Side-chain replacements in a minibinder directed at an SRPBCC domain-containing protein

A tryptophan at the start of a surface loop marks the site examined here on an SRPBCC domain-containing protein from Nakamurella sp. PAMC28650. The loop leads into a helix bearing a proline and a leucine, and a 94-residue minibinder was modelled against this stretch. All structures and effects on binding were computed, and none was measured.

Target sequence: MVVTETVGASAATLFAVLTDPRRHVEIDGSGMLQADVTSRPISGVGQVFTMAMRYPSLGDYRTENHVLEFEPDRRIVWTTAREGRPPAGVQWGWTLEAVGPQETRVVHSYDWSNVVDPAVLARVSFPRVSAADLQTSVQHLAAAAGA

Starting binder sequence: MSEVDRFIEALEEEVRKELPPEDAEKAVKAMKSLTPEERRVLFAQASNKPEKVPQKARVSLAKKWAEYLDGSETPTRIVRIAKRYVRREGLKFQ

Here is the predicted structure of the unmutated complex.
């Protein structure tokens, strides 16, 4: 699932919001994110950041999000794991393509095609979000960056 | 032979090339046991189109992996190999 929108902010300003987990709650269009747990800026591949979550079939829980890709001002991808468990295969992605000093093409993705565990598939209905939720996150990101 | 069936047969060959022989044998055995619906799910996954198949069908395929591959990393590796093959060959999931 992928949405694309050009927004009126620089790639650097957008990326600064994306790498600040404290800002993720305000940009989240899904309603699942409740709070940042760690407050550490995201700085590279292999970093884990923890978020407090709510989802109807799971209640309140925490995720440990493992950074898989990190290209400053251009791209960040992470895979989600329930706290204390291995990642189930869900990936969240952001790609930023600067098209001007204050204009950036934002690509936002939610990928569940790698989920293969039958227990996860039986307990969680995929997708957890709509394309409209992803589009809302892009619009909130732009607003957070001063667009 | 359907496009999905040709994809599955080609994937069996790719899996034999890339996995250790014992893991490849189990994986190919599992793939030969797939129903038409489960084959379609695998092609949809490999095409990054999981929304195009019912959740129940995804559960069915996942249970097939668990039965033949015993909770190993092999199902994750099969999906990765399949995605690379689809991209390399320019296949389109309908």
């Amino acid at each position: 699932m992928v949405v694309t929108e050009t927004v009126g902010a620089s790639a650097a300003t957008l990326f600064a919001v994306l790498t600040d987990p404290r800002r993720h709650v305000e940009i989240d269009g899904s309603g699942m994110l409740q709070a940042d747990v760690t407050s550490r800026p995201i700085s590279g591949v292999g970093q884990v950041f923890t978020m407090a979550m709510r989802y109807p079939s799971l209640g309140d829980y925490r995720t440990e999000n493992h950074v898989l890709e990190f290209e400053p001002d251009r791209r960040i991808v992470w895979t989600t794991a329930r706290e204390g468990r291995p990642p189930a295969g869900v990936q969240w992605g952001w790609t930023l393509e600067a098209v001007g000093p204050q204009e950036t093409r934002v690509v936002h993705s939610y990928d569940w095609s790698n989920v293969v565990d039958p227990a996860v598939l039986a307990r969680v209905s995929f997708p957890r979000v709509s394309a409209a939720d992803l589009q809302t996150s892009v619009q909130h990101l732009a607003a957070a960056a001063g667009a | 032979m359907s496009e999905v069936d040709r994809f599955i047969e080609a994937l069996e060959e790719e899996v034999r090339k890339e996995l250790p022989p014992e893991d490849a044998e189990k994986a190919v055995k599992a793939m030969k046991s797939l129903t038409p619906e489960e084959r379609r799910v695998l092609f949809a996954q490999a095409s990054n189109k999981p929304e195009k198949v019912p959740q129940k069908a995804r559960v069915s395929l996942a249970k097939k992996w668990a039965e033949y591959l015993d909770g190993s990393e092999t199902p994750t590796r099969i999906v990765r190999i399949a995605k690379r093959y689809v991209r390399r060959e320019g296949l389109k999931f309908q």

Each variant was made from, and compared with, the best design up to that point, termed the reference. The starting binder was the first reference.

The A62->P replacement altered an alanine in binder helix 4 that rested against target P118. The predicted interaction lost much of its strength against the reference. No reliable pose was obtained, probably because proline lacks a backbone amide hydrogen and distorts the helix that presents this position.

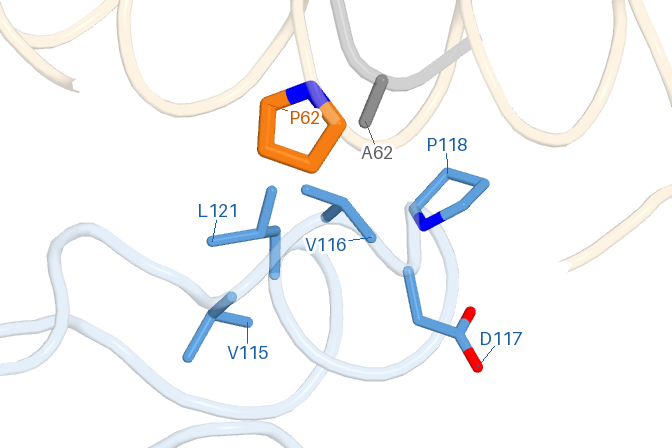
A62->P superimposed on the reference pose near target V116, P118 and L121, with the old side chain in gray, the new one in orange and target residues in blue. Each close-up shows one of several predicted models, with close polar atoms joined by dashes; the text follows the consensus of the predictions, so the two can differ.

N48->K changed an asparagine in the binder loop between helices 3 and 4, where it hydrogen-bonded to target S113. In this binder, the replacement left predicted binding essentially unaltered. The lysine only grazed target D111 and S113, suggesting that the original hydrogen bond contributed little. The reference was retained.

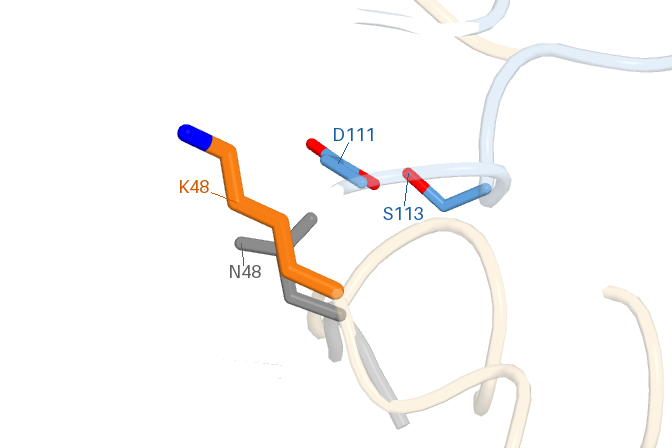
N48->K beside target D111 and S113.

P50->A, in the same loop, removed a proline that lay against target W112 and S113. Introducing it sharply lowered the predicted affinity, and the variant could not be placed with confidence. The proline ring probably both covers the tryptophan and restrains the binder loop, roles that a methyl group would fill poorly.

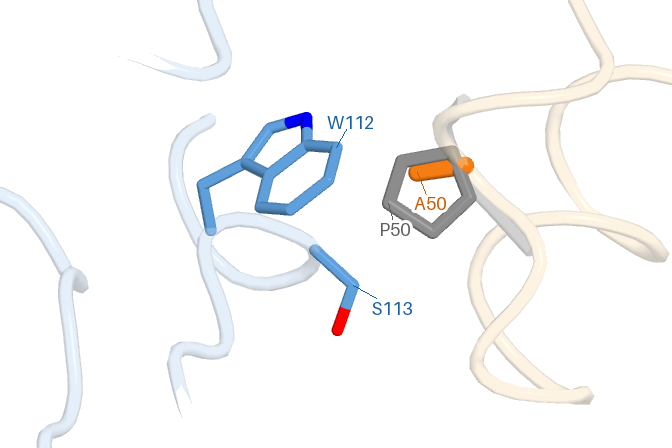
P50->A beside target W112 and S113.

N48->K/K63->L combined the earlier replacement of the asparagine bonded to target S113 with one in helix 4, where K63 had only brushed target P118. The pair was predicted to help binding and became the reference. K48 again made marginal contact, whereas L63 packed against P118, and binder Q55 gained a hydrogen bond to the backbone of target F126. Since N48->K alone had been neutral, the gain most likely came from leucine, a better partner than lysine for a nonpolar proline ring.

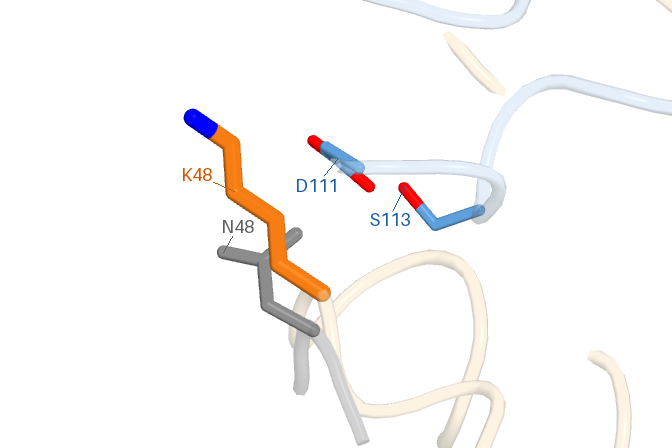
The N48->K replacement of the N48->K/K63->L variant, with target D111 and S113.

Q55->R/L63->F altered two residues of helix 4. Q55 had hydrogen-bonded to the backbone of target L121, V124 and F126, and L63 had lain against P118. The modelled interaction was far weaker than that of the reference, with no dependable pose. Arginine cannot reproduce the paired donor and acceptor of a glutamine amide, and phenylalanine may have been too bulky, but their effects were not separated.

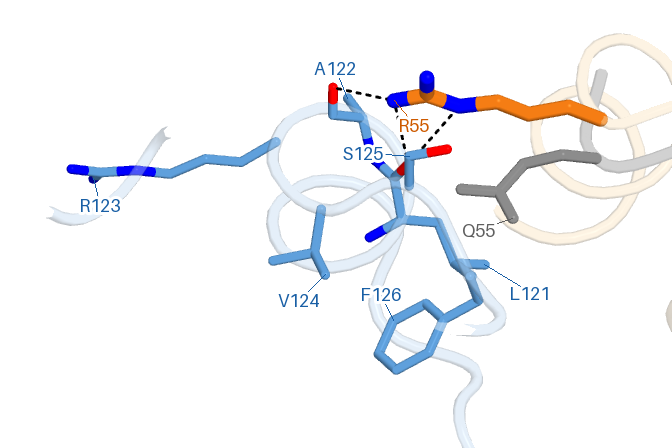
The Q55->R replacement of the Q55->R/L63->F variant, with target residues L121 through F126.

V79->I enlarged a valine in helix 5 that lightly touched target S113, N114 and V116. In this binder, the replacement reduced predicted binding. Isoleucine made the same faint contacts, so these did not explain the loss, although there may be little room for a larger side chain.

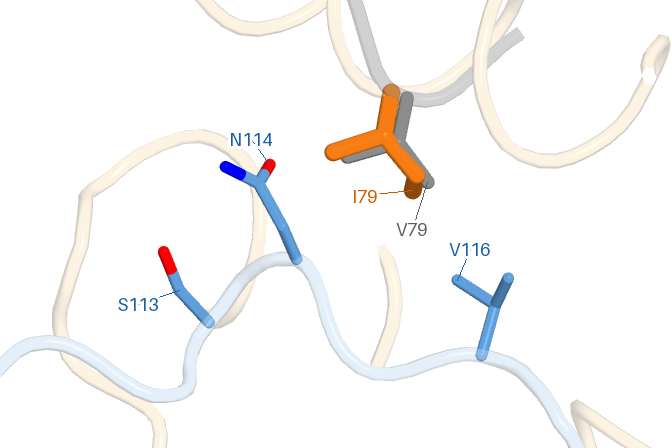
V79->I near target S113, N114 and V116.

T76->I, one turn earlier in helix 5, replaced a threonine that scarcely reached target V116. Introducing it raised the predicted affinity, and it was carried into the reference. The isoleucine packed against target N114. It keeps the branched shape of threonine but has an ethyl group in place of the hydroxyl, which probably let it cover more of the target loop.

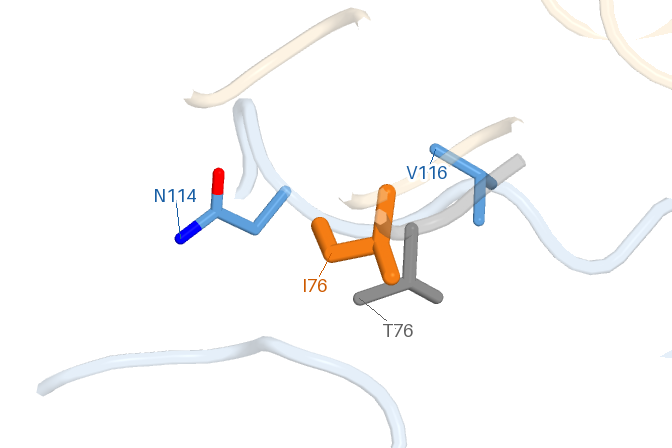
T76->I with target N114 and V116.

R58->M replaced an arginine in helix 4 that hydrogen-bonded to the backbone of target W112 and V115 and leaned on L121. This change was predicted to help binding, and the variant became the reference. Methionine gave up the hydrogen bonds and lay against both W112 and L121, while binder Q55 gained packing against L121. A flexible, uncharged chain plausibly suited the space between these hydrophobic residues better than a charged group that is costly to strip of water.

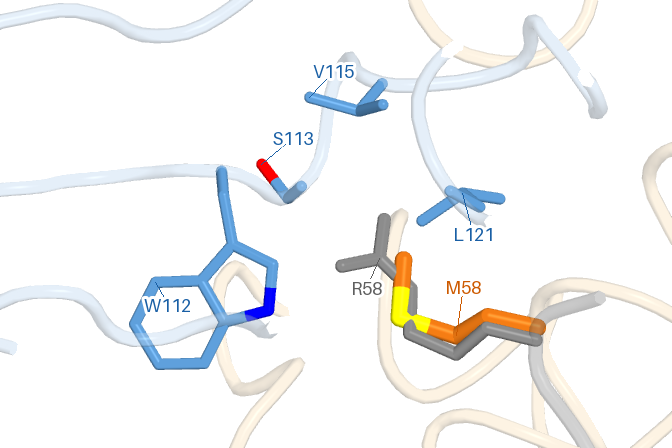
R58->M among target W112, S113, V115 and L121.

I76->P/V79->P placed two prolines in helix 5, where I76 had packed against target N114 and V79 had skimmed S113, N114 and V116. The computed interaction fell far below that of the reference. Neither proline held a stable contact with the target. Binder P75 also lost its packing against target V116, and binder Q45 its hydrogen bond to the S113 backbone, consistent with a distorted helix disturbing the wider interface.

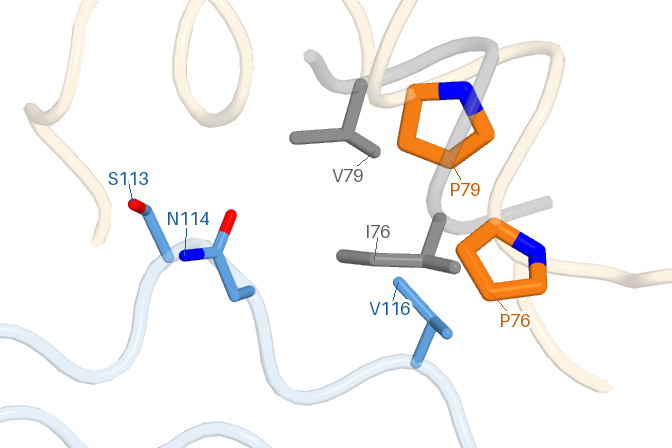
I76->P/V79->P near target S113, N114 and V116.

V79->E put an acidic side chain in place of the valine bordering target S113, N114 and V116. In this binder, it greatly reduced predicted binding, and no credible pose emerged. A carboxylate may be poorly hydrated in this position. Together with the isoleucine result, this suggested a confined space better suited to a small nonpolar residue.

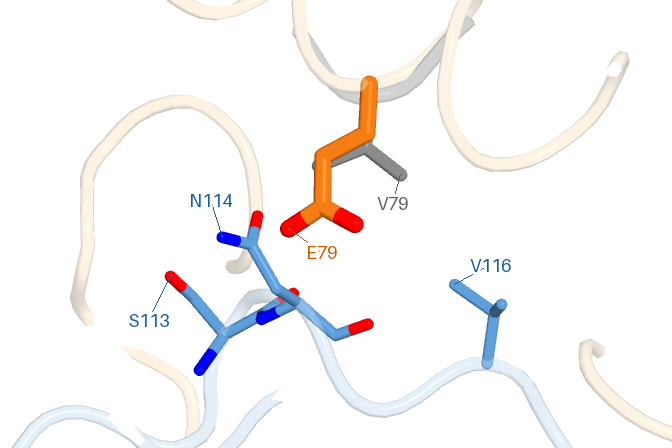
V79->E superimposed on the reference pose, near target S113, N114 and V116.

E51->R/Q55->G reversed the charge of a loop glutamate that rested on target W112 and removed the glutamine that bonded to the L121, V124 and F126 backbone and packed against L121 and S125. Introducing the pair lowered the predicted affinity drastically, leaving the pose uncertain. Glycine can make none of those side-chain contacts and tends to destabilize helices, but the charge reversal could also have been responsible.

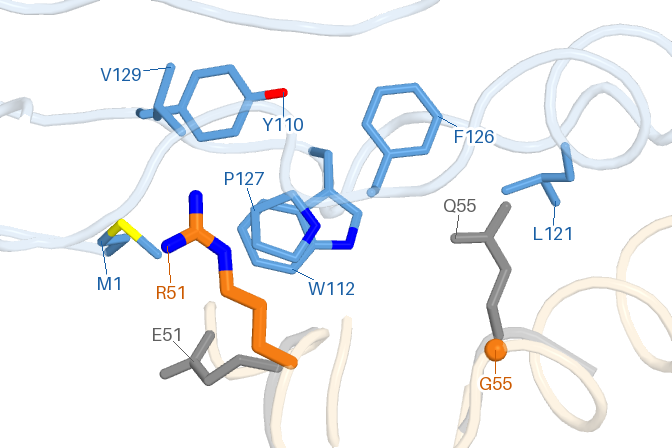
E51->R/Q55->G superimposed on the reference pose, with target residues including M1, W112, L121 and F126.

Q45->M/M58->Q exchanged polar and nonpolar character at two positions. Q45, in helix 3, had packed against target S113 and hydrogen-bonded to its backbone, while M58 had contacted W112 and L121. The pair made no appreciable difference to predicted binding and was not adopted. M45 kept only the packing. Q58 hydrogen-bonded to W112 and to the backbone of W112 and V115 while still touching L121, and binder E51 gained a hydrogen bond to the backbone of target M1. Position 58 may therefore accept a neutral polar chain as well, although opposing effects of the two replacements could have cancelled.

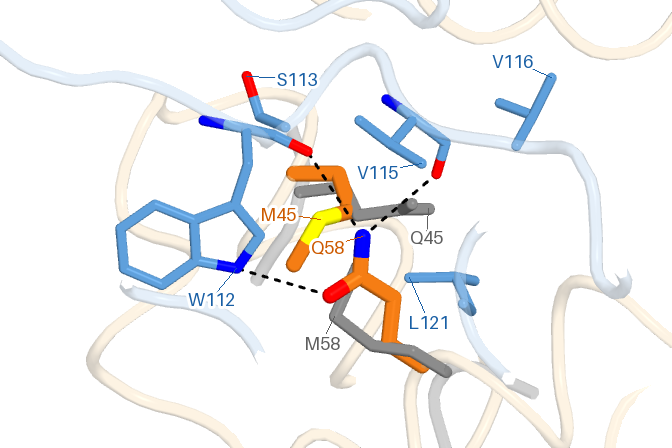
Q45->M/M58->Q with target W112, S113, V115, V116 and L121.

E51->I by itself replaced the loop glutamate lying against target W112. The predicted interaction lost a great deal of strength against the reference, and the binder had no well-defined placement. Greater hydrophobicity was thus not sufficient beside the tryptophan. The unbranched stem of glutamate may fit the ring better, or its charge may matter, which would also accord with the variant carrying arginine here.

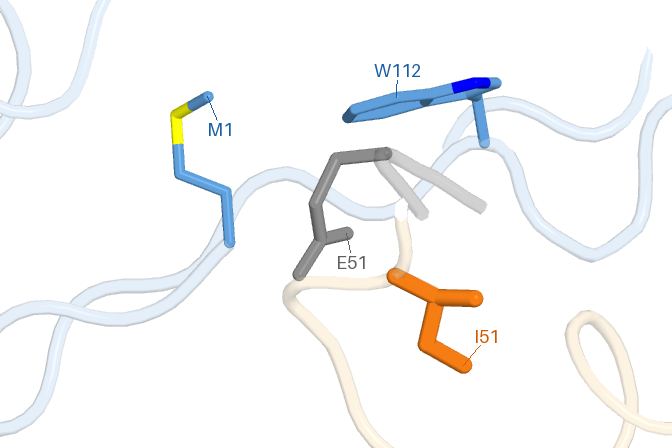
E51->I superimposed on the reference pose, beside target M1 and W112.

A66->V enlarged an alanine in helix 4 that was just within reach of target P118. In this binder, the replacement had little effect on predicted binding, and alanine was kept. Valine did pack against P118, but the added contact may have been too peripheral to matter, or been offset by the lower helix propensity of valine.

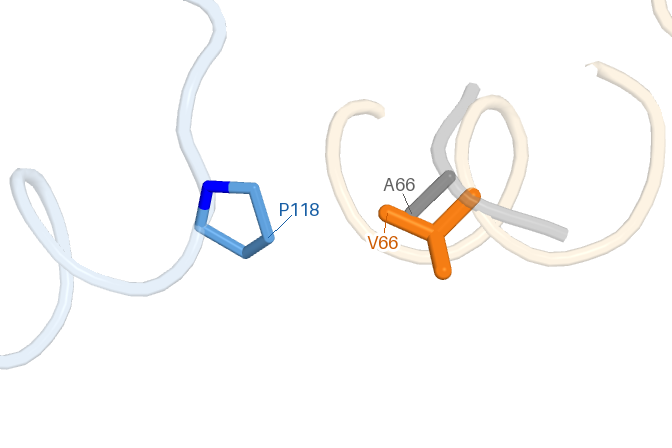
A66->V beside target P118.

P50->D/K83->R replaced the loop proline lying on target W112 and S113, together with a helix 5 lysine that hydrogen-bonded to S113 and N114. Introducing both caused a large fall in predicted affinity, and no trustworthy pose was found. Loss of the proline could account for this, given the result with P50->A, so the effect of arginine at position 83 remained unknown.

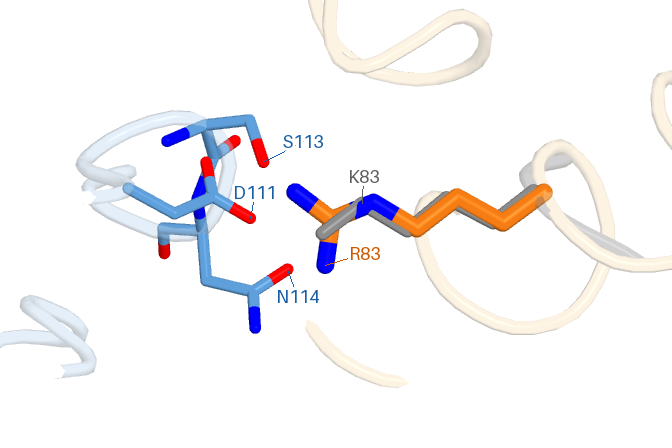
The K83->R replacement of the P50->D/K83->R variant, superimposed on the reference pose near target D111, S113 and N114.

M58->F/A62->L added bulk to helix 4, where M58 had touched target W112 and L121 and A62 had touched P118. The pair was predicted to hurt binding severely. Yet F58 kept the same partners, L62 reached V116 and L121 as well as P118, and binder I76 gained contact with V116. The contacts did not explain the loss. Crowding is one possibility, but neither replacement was tested alone.

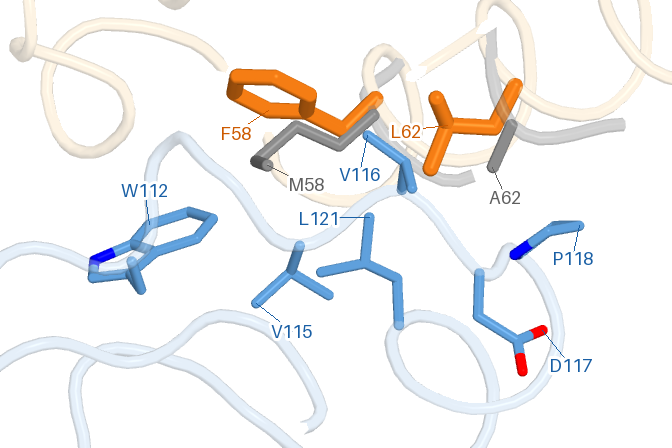
M58->F/A62->L with target W112, V115, V116, D117, P118 and L121.

The best design overall carried N48->K/R58->M/K63->L/T76->I. It had a confidently modelled interface and was predicted to bind far better than the starting binder.

Final binder sequence: MSEVDRFIEALEEEVRKELPPEDAEKAVKAMKSLTPEERRVLFAQASKKPEKVPQKAMVSLALKWAEYLDGSETPIRIVRIAKRYVRREGLKFQ

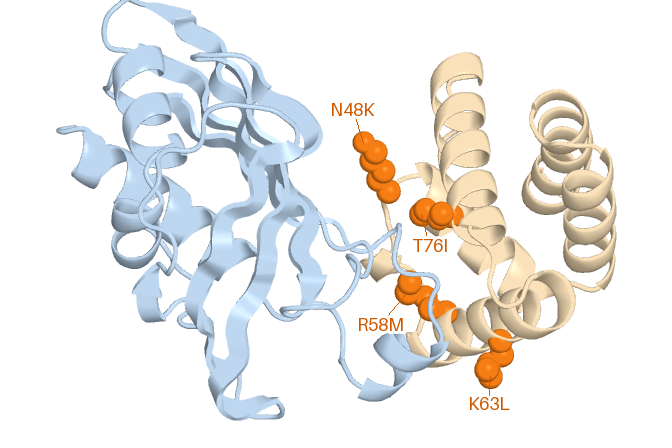
The final complex, with the target in pale blue, the binder in pale orange and side chains that differ from the start as orange spheres.

Taken together, the predictions favor a binder that covers target W112, P118 and L121 with moderately sized, largely nonpolar side chains. Against W112, they favor proline at binder position 50 and glutamate at 51. Position 58, between W112 and L121, suits a flexible, uncharged residue, with methionine preferred to arginine and glutamine a possible alternative. V59 adds packing against L121, while P118 is met by a small alanine at 62 and a leucine at 63. Along the target loop, the favored arrangement has P75 against V116, isoleucine at 76 against N114 and a compact valine at 79.

Around this packing, the favored design keeps Q55 bonded to the backbone of target L121, V124 and F126, K83 bonded to S113 and N114, and Q45 bonded to the S113 backbone, although none of these three was varied alone. Positions 48 and 66 appear more tolerant. The predictions argue against new prolines within helices 4 and 5, loss of P50 or E51, a larger or acidic residue at 79, and simultaneous enlargement of positions 58 and 62.